Reading an antibody interface, swap by swap

The starting design is an antibody Fv, with chains VH and VL, that sits against a loop and its flanking helices on a prophage protein from Citrobacter rodentium. All structures and binding outcomes here are computed predictions, not measurements.

Target sequence, possibly one domain of the protein: MITPKEAEKRTREIVAEYISVCGCENPNHIRQVLIKLISMASHAIVATNGLDQAIYALHATSDHLRKLPPLYELEITEEGHVRIIGVSRH

Starting design: VH: QVQLLESGGKLVKPGGSLRLSCAASGFTIRLSMMIWIRQAPGKGLEWISYIQQLEGKTIYADSLMGRFTISRDNAKNSLYLQMNSLRTEDTAVYYCARRNVGVDPETLTPEVTVHWGQGTLVTVSS VL: DIVMTQSPLSLPVTPGEPASISCRSSQSLVNSDGETLLEWYLQKPGQSPQLLIYLASNRASGVPDRFSGSGSGTDFTLKISRVEAEDAGVYYCMQTLEYPRTFGGGTKVEIK

Computed backbone of the complex, before any changes:
Amino acid sequence: MITPKEAEKRTREIVAEYISVCGCENPNHIRQVLIKLISMASHAIVATNGLDQAIYALHATSDHLRKLPPLYELEITEEGHVRIIGVSRH
Amino acid sequence: QVQLLESGGKLVKPGGSLRLSCAASGFTIRLSMMIWIRQAPGKGLEWISYIQQLEGKTIYADSLMGRFTISRDNAKNSLYLQMNSLRTEDTAVYYCARRNVGVDPETLTPEVTVHWGQGTLVTVSS
Amino acid sequence: DIVMTQSPLSLPVTPGEPASISCRSSQSLVNSDGETLLEWYLQKPGQSPQLLIYLASNRASGVPDRFSGSGSGTDFTLKISRVEAEDAGVYYCMQTLEYPRTFGGGTKVEIK
């Protein structure tokens, strides 16, 4: 079985490749197609391990995301929308 | 490395026809939004048409009035522009371009990239 | 079609000084998700165009941080904080909100 670092690297490449074939015209389309990916991955967990395992995985992922540092610098426009203004560097 | 090489530009009489080619390397043309853009001598850029990834939906600038057809050959990894009923105002350098909207796999941050060929000159005159 | 209007048409600049280029659209370029669908391109003498800025303010990969874009709605600005000789060329704005895509008329930046 591959190492956790190798699995993360492969998963990052798979996510980037999936987005690249979805026909995104503008960056907001990335969010839309990733929501579909999240949905389909969760359905696969339901099919293999049942609904409770899928729900647990989604909650665990949500809790983990709350602990991550921001990846982007954001601003709120005069219209109240969120806009990406930079890429955080670590 | 992404490269785009246009060819087929030449002198054509008004009313004539011409097909431009764009050879792509370093990426799979079916998986990219491919675009034709032209620039008349001493003038600005004009968007002409595009062909969408995968299914290949096409859209054209209204000013072309159905005279141009964008197409691709996925096996040859090439983009084409068929130009019919040419007019003197079609005289321009024609660029093919690749637009990609994706993420950097290392950071997962959004990226927009555009690659351009060097262009091919079409001259329409008597 | 969305009309894109640039000013000035020509901009002579002394090296090391700032430059500012304006672009205006005939309608708002903000989509339903709040993105401002405006891009900036540079065409250096004798070269093909290159992308500088997308979404009005995001620098494309490899673009120096002396370039910055701003604006929302219908009025947009590209700024170069300290112009270098290699920045000479024609700058174009382009809307990506709807088809057909449309460019501004261009602003020629000349190094004096």

Residues are numbered sequentially along each chain, not by an antibody scheme. Binder residues carry VH or VL, and unlabelled residues belong to the target.

The target loop runs from G23 to N26. VH CDR-H3 lies along it and the neighbouring helices, with VH V101 against C24 through P27 and I30, and VH V103 against A16, I19 and I30. E25 forms a salt bridge with VL R101 and hydrogen bonds with VL Y99, VH Y50 and, through its backbone, VH R99. VL CDR-L1 holds N28.

Q: What happens in round 1, with VL D33E in CDR-L1 and VL N58L in CDR-L2?

A: The pair ranks about level with the start, which remains the running best. The longer VL E33 keeps the salt bridge to R31 but loses the hydrogen bond to N28. VL L58 finds new contact with I84, I85 and G86, and VL S57 bonds to the I84 backbone. Gains and losses may cancel, or neither may matter much.

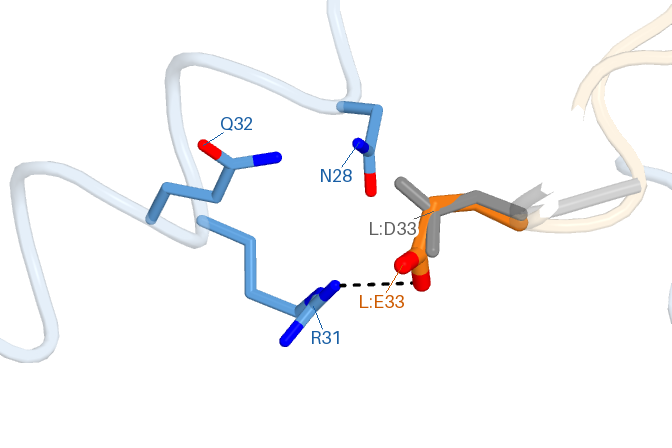
VL D33E beside N28, R31 and Q32, with the old side chain gray, the new one orange and target residues blue. In every panel, a dashed line is a polar contact in that particular model; the discussion ignores those that don't recur across predictions.

Q: Round 2 pairs VH P110T in CDR-H3 with VL L55V in CDR-L2. How does it fare?

A: Predicted binding is essentially unchanged, and neither swap is kept. VH P110 rests on I30, whereas threonine meets P27. The smaller VL V55 still reaches P27, while VH V101 and VH V112 lose it. The contacts around P27 seem to be redistributed without net gain.

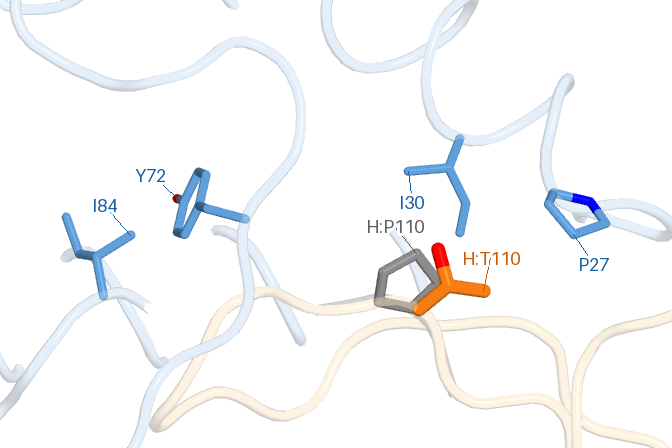
VH P110T with P27, I30, Y72 and I84.

Q: What does VH V101F, in CDR-H3, do in round 3?

A: It outperforms the start in silico and becomes the running best. Phenylalanine touches the same residues as valine, C24 through P27 and I30, but its broad ring plausibly covers them more fully. The surroundings adjust too. VH Y50 and VH R99 give up their bonds to E25, VH Q53 moves from G23 to V21 and bonds to the S20 backbone, and VH N100 also bonds to S20.

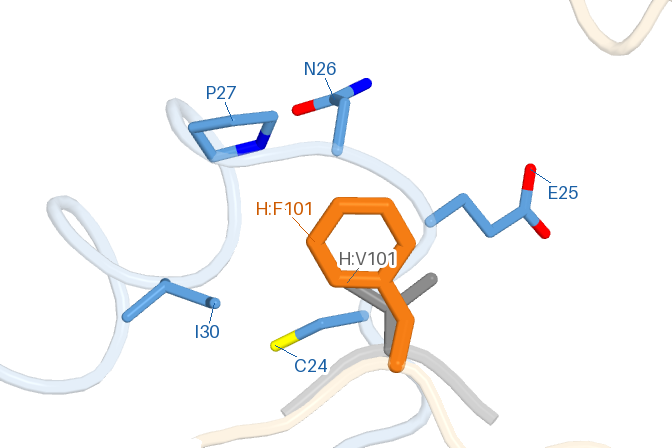
VH V101F with C24, E25, N26, P27 and I30.

Q: Round 4 reverses a charge with VL D33K. What follows?

A: The ranking hardly moves, and aspartate stays. In the running best, VL D33 bonds to N28 but no longer bridges to R31. Lysine keeps touching N28, drops the bond and brings a positive charge near R31. Tolerance of this suggests that the position contributes little.

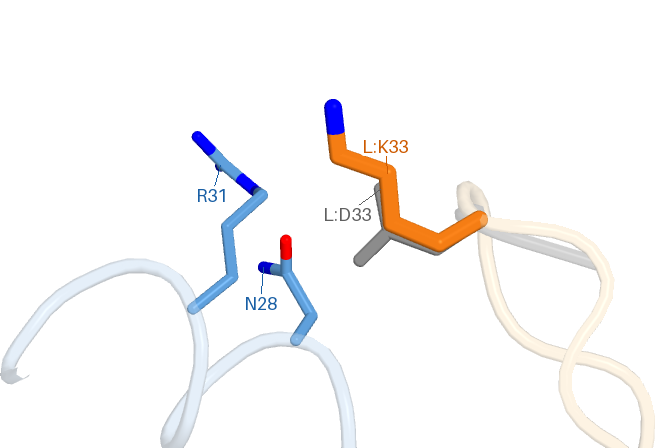
VL D33K near N28 and R31, with the old binder laid onto the new pose.

Q: And VH L108D, in CDR-H3, for round 5?

A: Predicted binding is far weaker, so the swap is dropped. VH L108 only grazes R12, and an acid might seem a natural partner for that arginine. Yet the variant yields no reliable binding arrangement, leaving no new contacts to interpret. Leucine may support the shape of CDR-H3, though that is a guess.

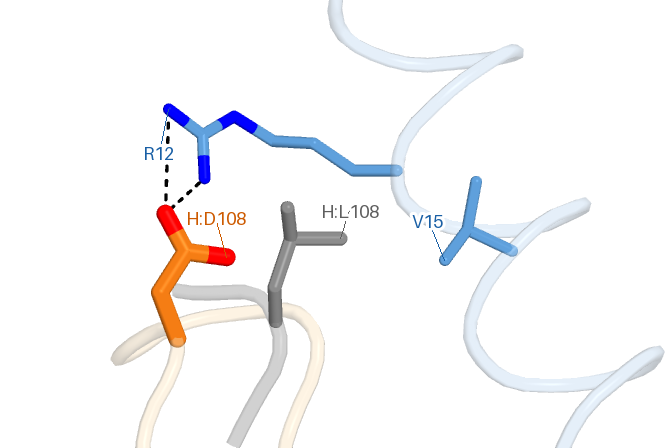
VH L108D with R12 and V15.

Q: How does round 6, VH N100H in CDR-H3, compare?

A: It ranks worse and is set aside. Asparagine both touches S20 and hydrogen bonds to it. Histidine keeps only the touch, while VH Q53 picks up G23. The compact amide probably offers a bonding geometry that the ring cannot match.

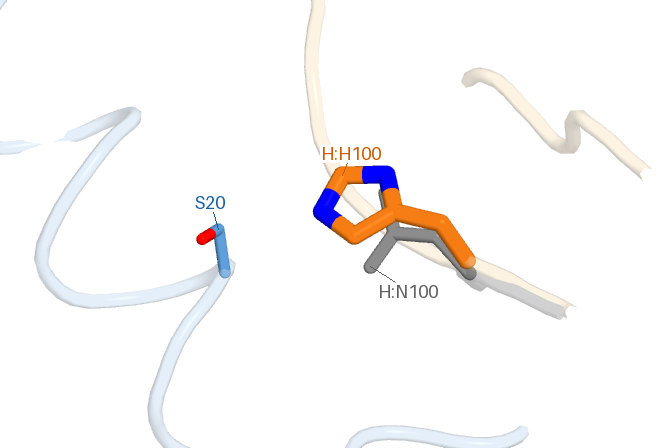
VH N100H beside S20, with the old binder laid onto the new pose.

Q: Round 7 combines VH F101V and VH V103I. What is the result?

A: Predicted affinity decreases, and the running best stands. Both positions keep their target neighbours, but the pose shifts. VH Q53 and VH N100 lose their bonds to S20, while VH R99 bonds to N26 and the E25 backbone. This largely undoes round 3, so valine's return could account for the loss, and the isoleucine cannot be judged separately.

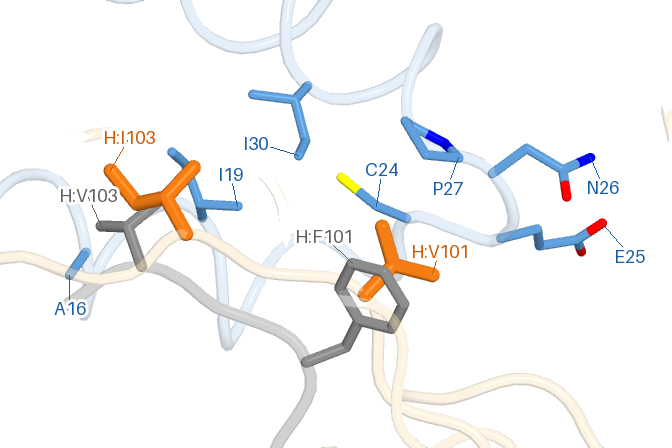
VH F101V and VH V103I with A16, I19, C24 through P27, and I30.

Q: What about VH L54Y in CDR-H2 together with VH F101H, in round 8?

A: This design underperforms by a wide margin in silico and is discarded. VH position 54 only brushes V21 with either side chain. VH H101 bonds to the E25 backbone but loses C24 and I30, and VH Q53 lets go of S20 and V21. A smaller, polar ring may suit this partly hydrophobic surface poorly, although the tyrosine could share the blame.

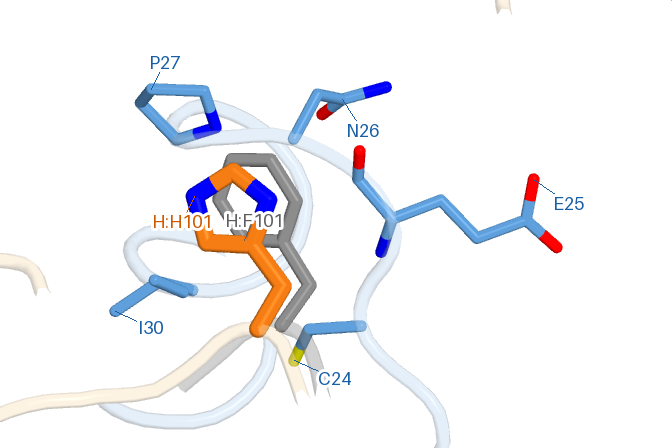
VH F101H with C24 through P27 and I30, the old binder laid onto the new pose.

Q: Round 9 brings VH F101W and VH P105A, both in CDR-H3. Where does it land?

A: It is predicted to bind worse, so neither swap carries forward. Tryptophan bonds to the E25 backbone but misses I30. VH P105 sits on A16, whereas alanine merely skims R12, E13 and A16. VH Q53 releases S20 and V21, and the VH N100 bond moves to the S20 backbone. Either swap could be responsible.

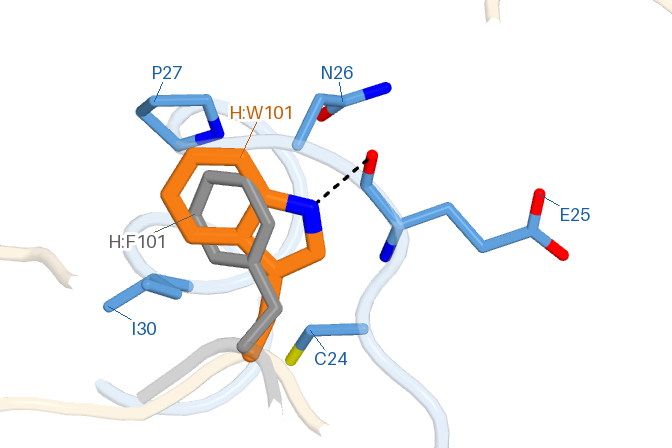
VH F101W with C24, E25, N26, P27 and I30.

Q: What does VH F101L do on its own in round 10?

A: Leucine ranks worse, and phenylalanine stays. It reaches the same target residues, yet VH Q53 slips from V21 to G23, and both it and VH N100 lose their bonds to S20. As with valine, being hydrophobic appears insufficient. The flat ring may seat the neighbouring residues better.

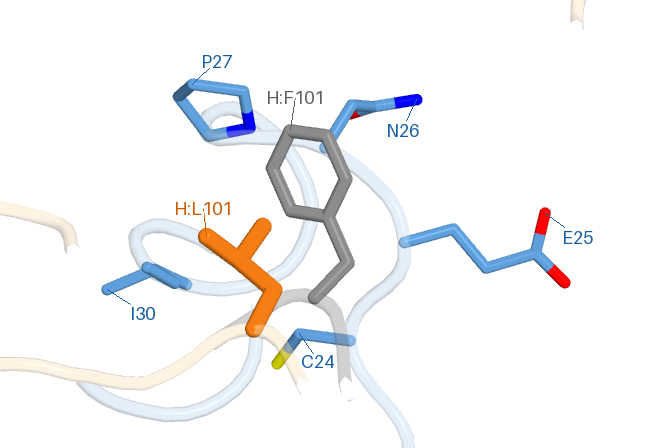
VH F101L with C24 through P27 and I30, the old binder laid onto the new pose.

Q: Round 11 moves to CDR-H1 with VH L31N. What happens?

A: Predicted affinity increases, and this becomes the running best. Leucine and asparagine both lie against V21, and no new bond appears, so the contacts do not explain the gain. A polar side chain may simply be more comfortable at this spot.

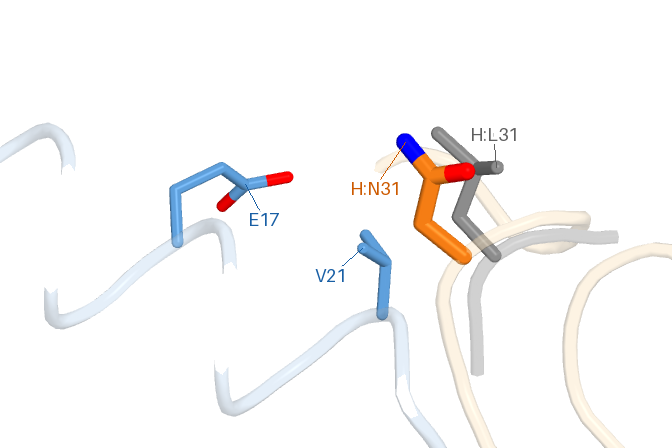
VH L31N with E17 and V21.

Q: How do VH Y50R in CDR-H2 and VH P110L in CDR-H3 fare in round 12?

A: Together they rank better, and both join the running best. The pose shifts. VH R50, like the tyrosine just before it, has only marginal contact with E25. VH P110 has by now no consistent target contact, and leucine lightly reaches P27 and I30. Attraction toward the acidic E25 or extra hydrophobic cover could help, but neither swap can take the credit alone.

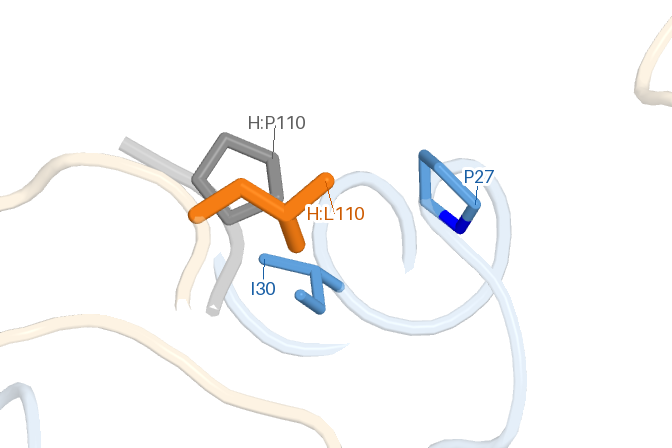
VH P110L near P27 and I30, with the old binder laid onto the new pose.

Q: Round 13 tries VL D33E by itself. What is the verdict?

A: Predicted binding stays about the same, and the swap is not kept. Glutamate remains against N28 without aspartate's hydrogen bond. In line with rounds 1 and 4, that bond appears dispensable.

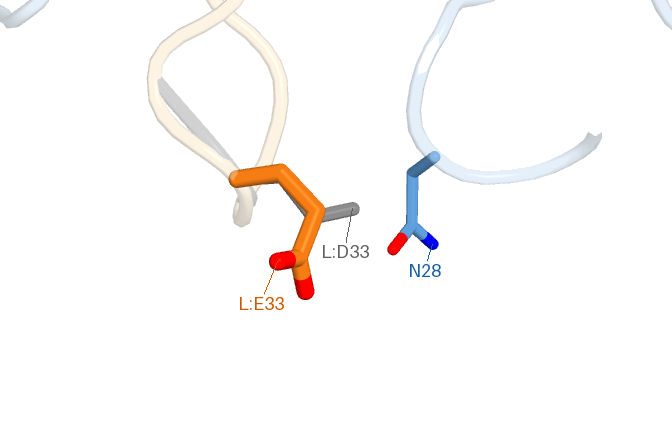
VL D33E beside N28, with the old binder laid onto the new pose.

Q: And VH F101W by itself, in round 14?

A: It ranks far worse, leaving the running best in place. Tryptophan covers C24 through P27 but again loses I30. With no second swap involved, the cost belongs to tryptophan, whose double ring is probably too bulky to settle where phenylalanine does.

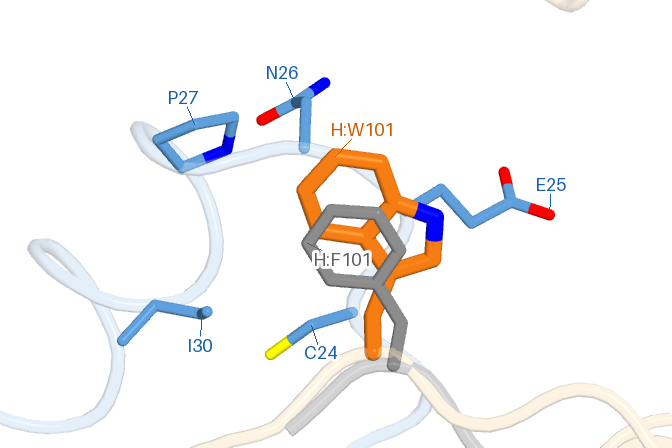
VH F101W with C24, E25, N26, P27 and I30.

Q: Round 15 couples VH Q53N in CDR-H2 with VL N31H in CDR-L1. What comes of it?

A: The pair underperforms in silico and is dropped. The shorter VH N53 keeps V21 and the S20 backbone bond, and adds G23. VL position 31 only grazes N26 before and after, but nearby VL D33 and VL E35 lose their bonds to N28. The histidine may disturb CDR-L1, though the two swaps are not separated.

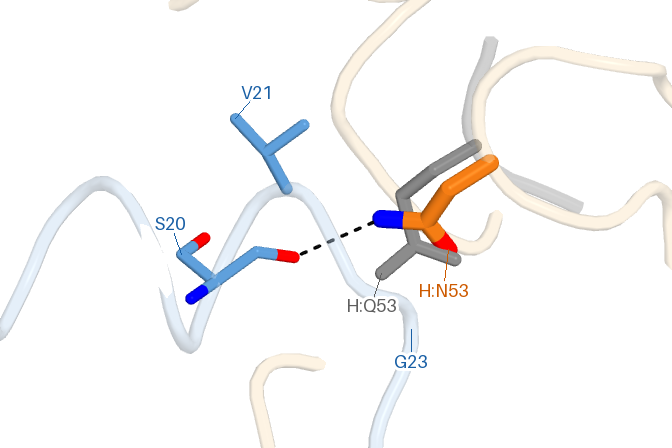
VH Q53N with S20, V21 and G23.

Q: What does VL L55F do in round 16?

A: Predicted binding is much weaker, so leucine stays. Both side chains meet P27, but with phenylalanine VL E35 loses its bond to the N28 backbone. Since the smaller valine is tolerated in the round 2 pair, crowding is a reasonable inference.

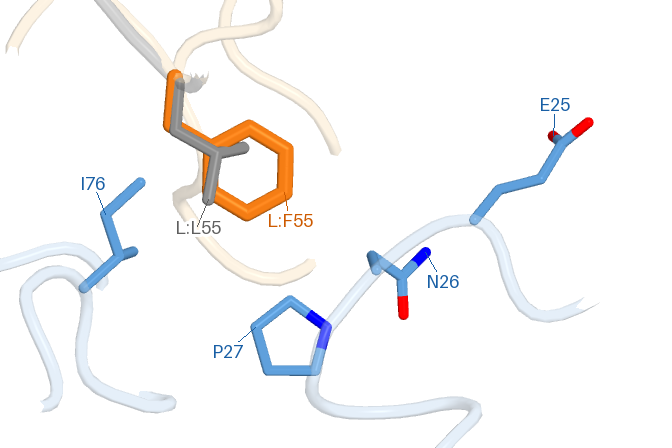
VL L55F with E25, N26, P27 and I76, the old binder laid onto the new pose.

Q: How about VH L54M in round 17?

A: It ranks on a par with the running best and is not adopted. VH L54 now rests against V21, and methionine does likewise. Two hydrophobic side chains of similar size seem interchangeable here.

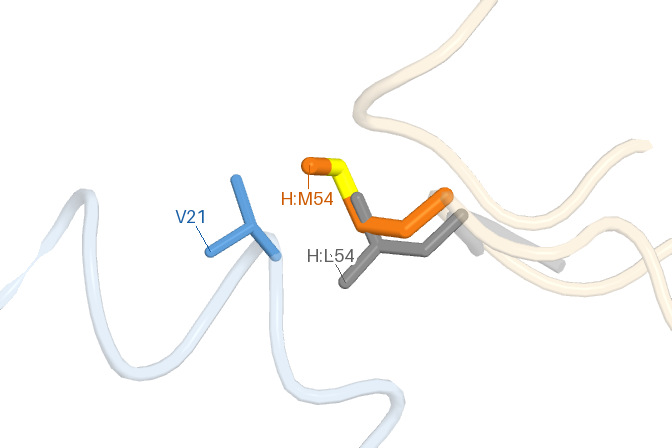
VH L54M beside V21.

Q: Round 18 makes the swap VH P105L. What is the outcome?

A: The variant is predicted to bind far worse and is rejected. Proline sits on A16, whereas leucine turns to V15 and R12, bonding to the latter through its own backbone. VH V103 trades A16 for I30, and VH E106 and VH L108 both lose R12. Proline's rigid ring likely holds this stretch of CDR-H3 in register with the helix, which also fits the looser contact of alanine in round 9.

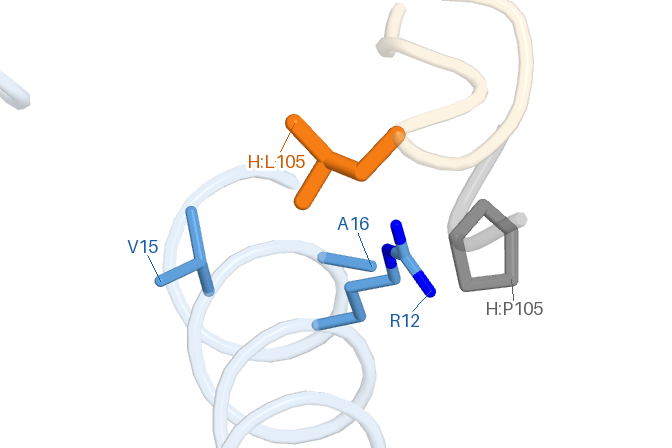
VH P105L with R12, V15 and A16, the old binder laid onto the new pose.

The overall best is the round 12 design, carrying VH L31N, Y50R, V101F and P110L. It ranks far better than the start, and its interface is predicted with confidence.

Final design: VH: QVQLLESGGKLVKPGGSLRLSCAASGFTIRNSMMIWIRQAPGKGLEWISRIQQLEGKTIYADSLMGRFTISRDNAKNSLYLQMNSLRTEDTAVYYCARRNFGVDPETLTLEVTVHWGQGTLVTVSS VL: DIVMTQSPLSLPVTPGEPASISCRSSQSLVNSDGETLLEWYLQKPGQSPQLLIYLASNRASGVPDRFSGSGSGTDFTLKISRVEAEDAGVYYCMQTLEYPRTFGGGTKVEIK

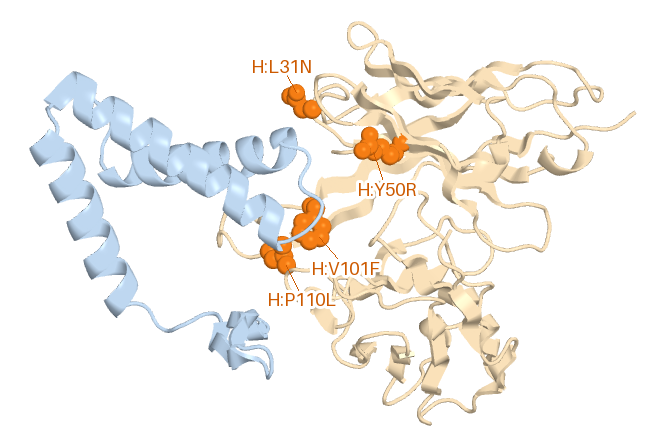
The whole final complex, with the target pale blue, the binder pale orange and side chains that differ from the start as orange spheres.

So what does this target want? Above all, the predictions favor phenylalanine at VH 101, spanning C24 through P27 and I30. Along the helix from R12 to V21, they favor proline at VH 105, leucine at VH 108 and asparagine at VH 100 to bond with S20. VH V103 covers A16 and I19, VH Q53 bonds to the S20 backbone, and V21 is met by asparagine at VH 31 and leucine or methionine at VH 54. VH R50 and VH L110 are supported only as a pair.

From VL, the predictions favor a modest aliphatic side chain at position 55 against P27, while position 33 is permissive. VL Y99 and VL R101 hold E25, and VL E35 bonds to the N28 backbone, though none of these is tested by a swap.

The predictions argue against tryptophan, valine, leucine and probably histidine at VH 101, histidine at VH 100, leucine at VH 105, aspartate at VH 108 and phenylalanine at VL 55. Here a well-fitting shape appears to count for more than added bulk or an extra hydrogen bond.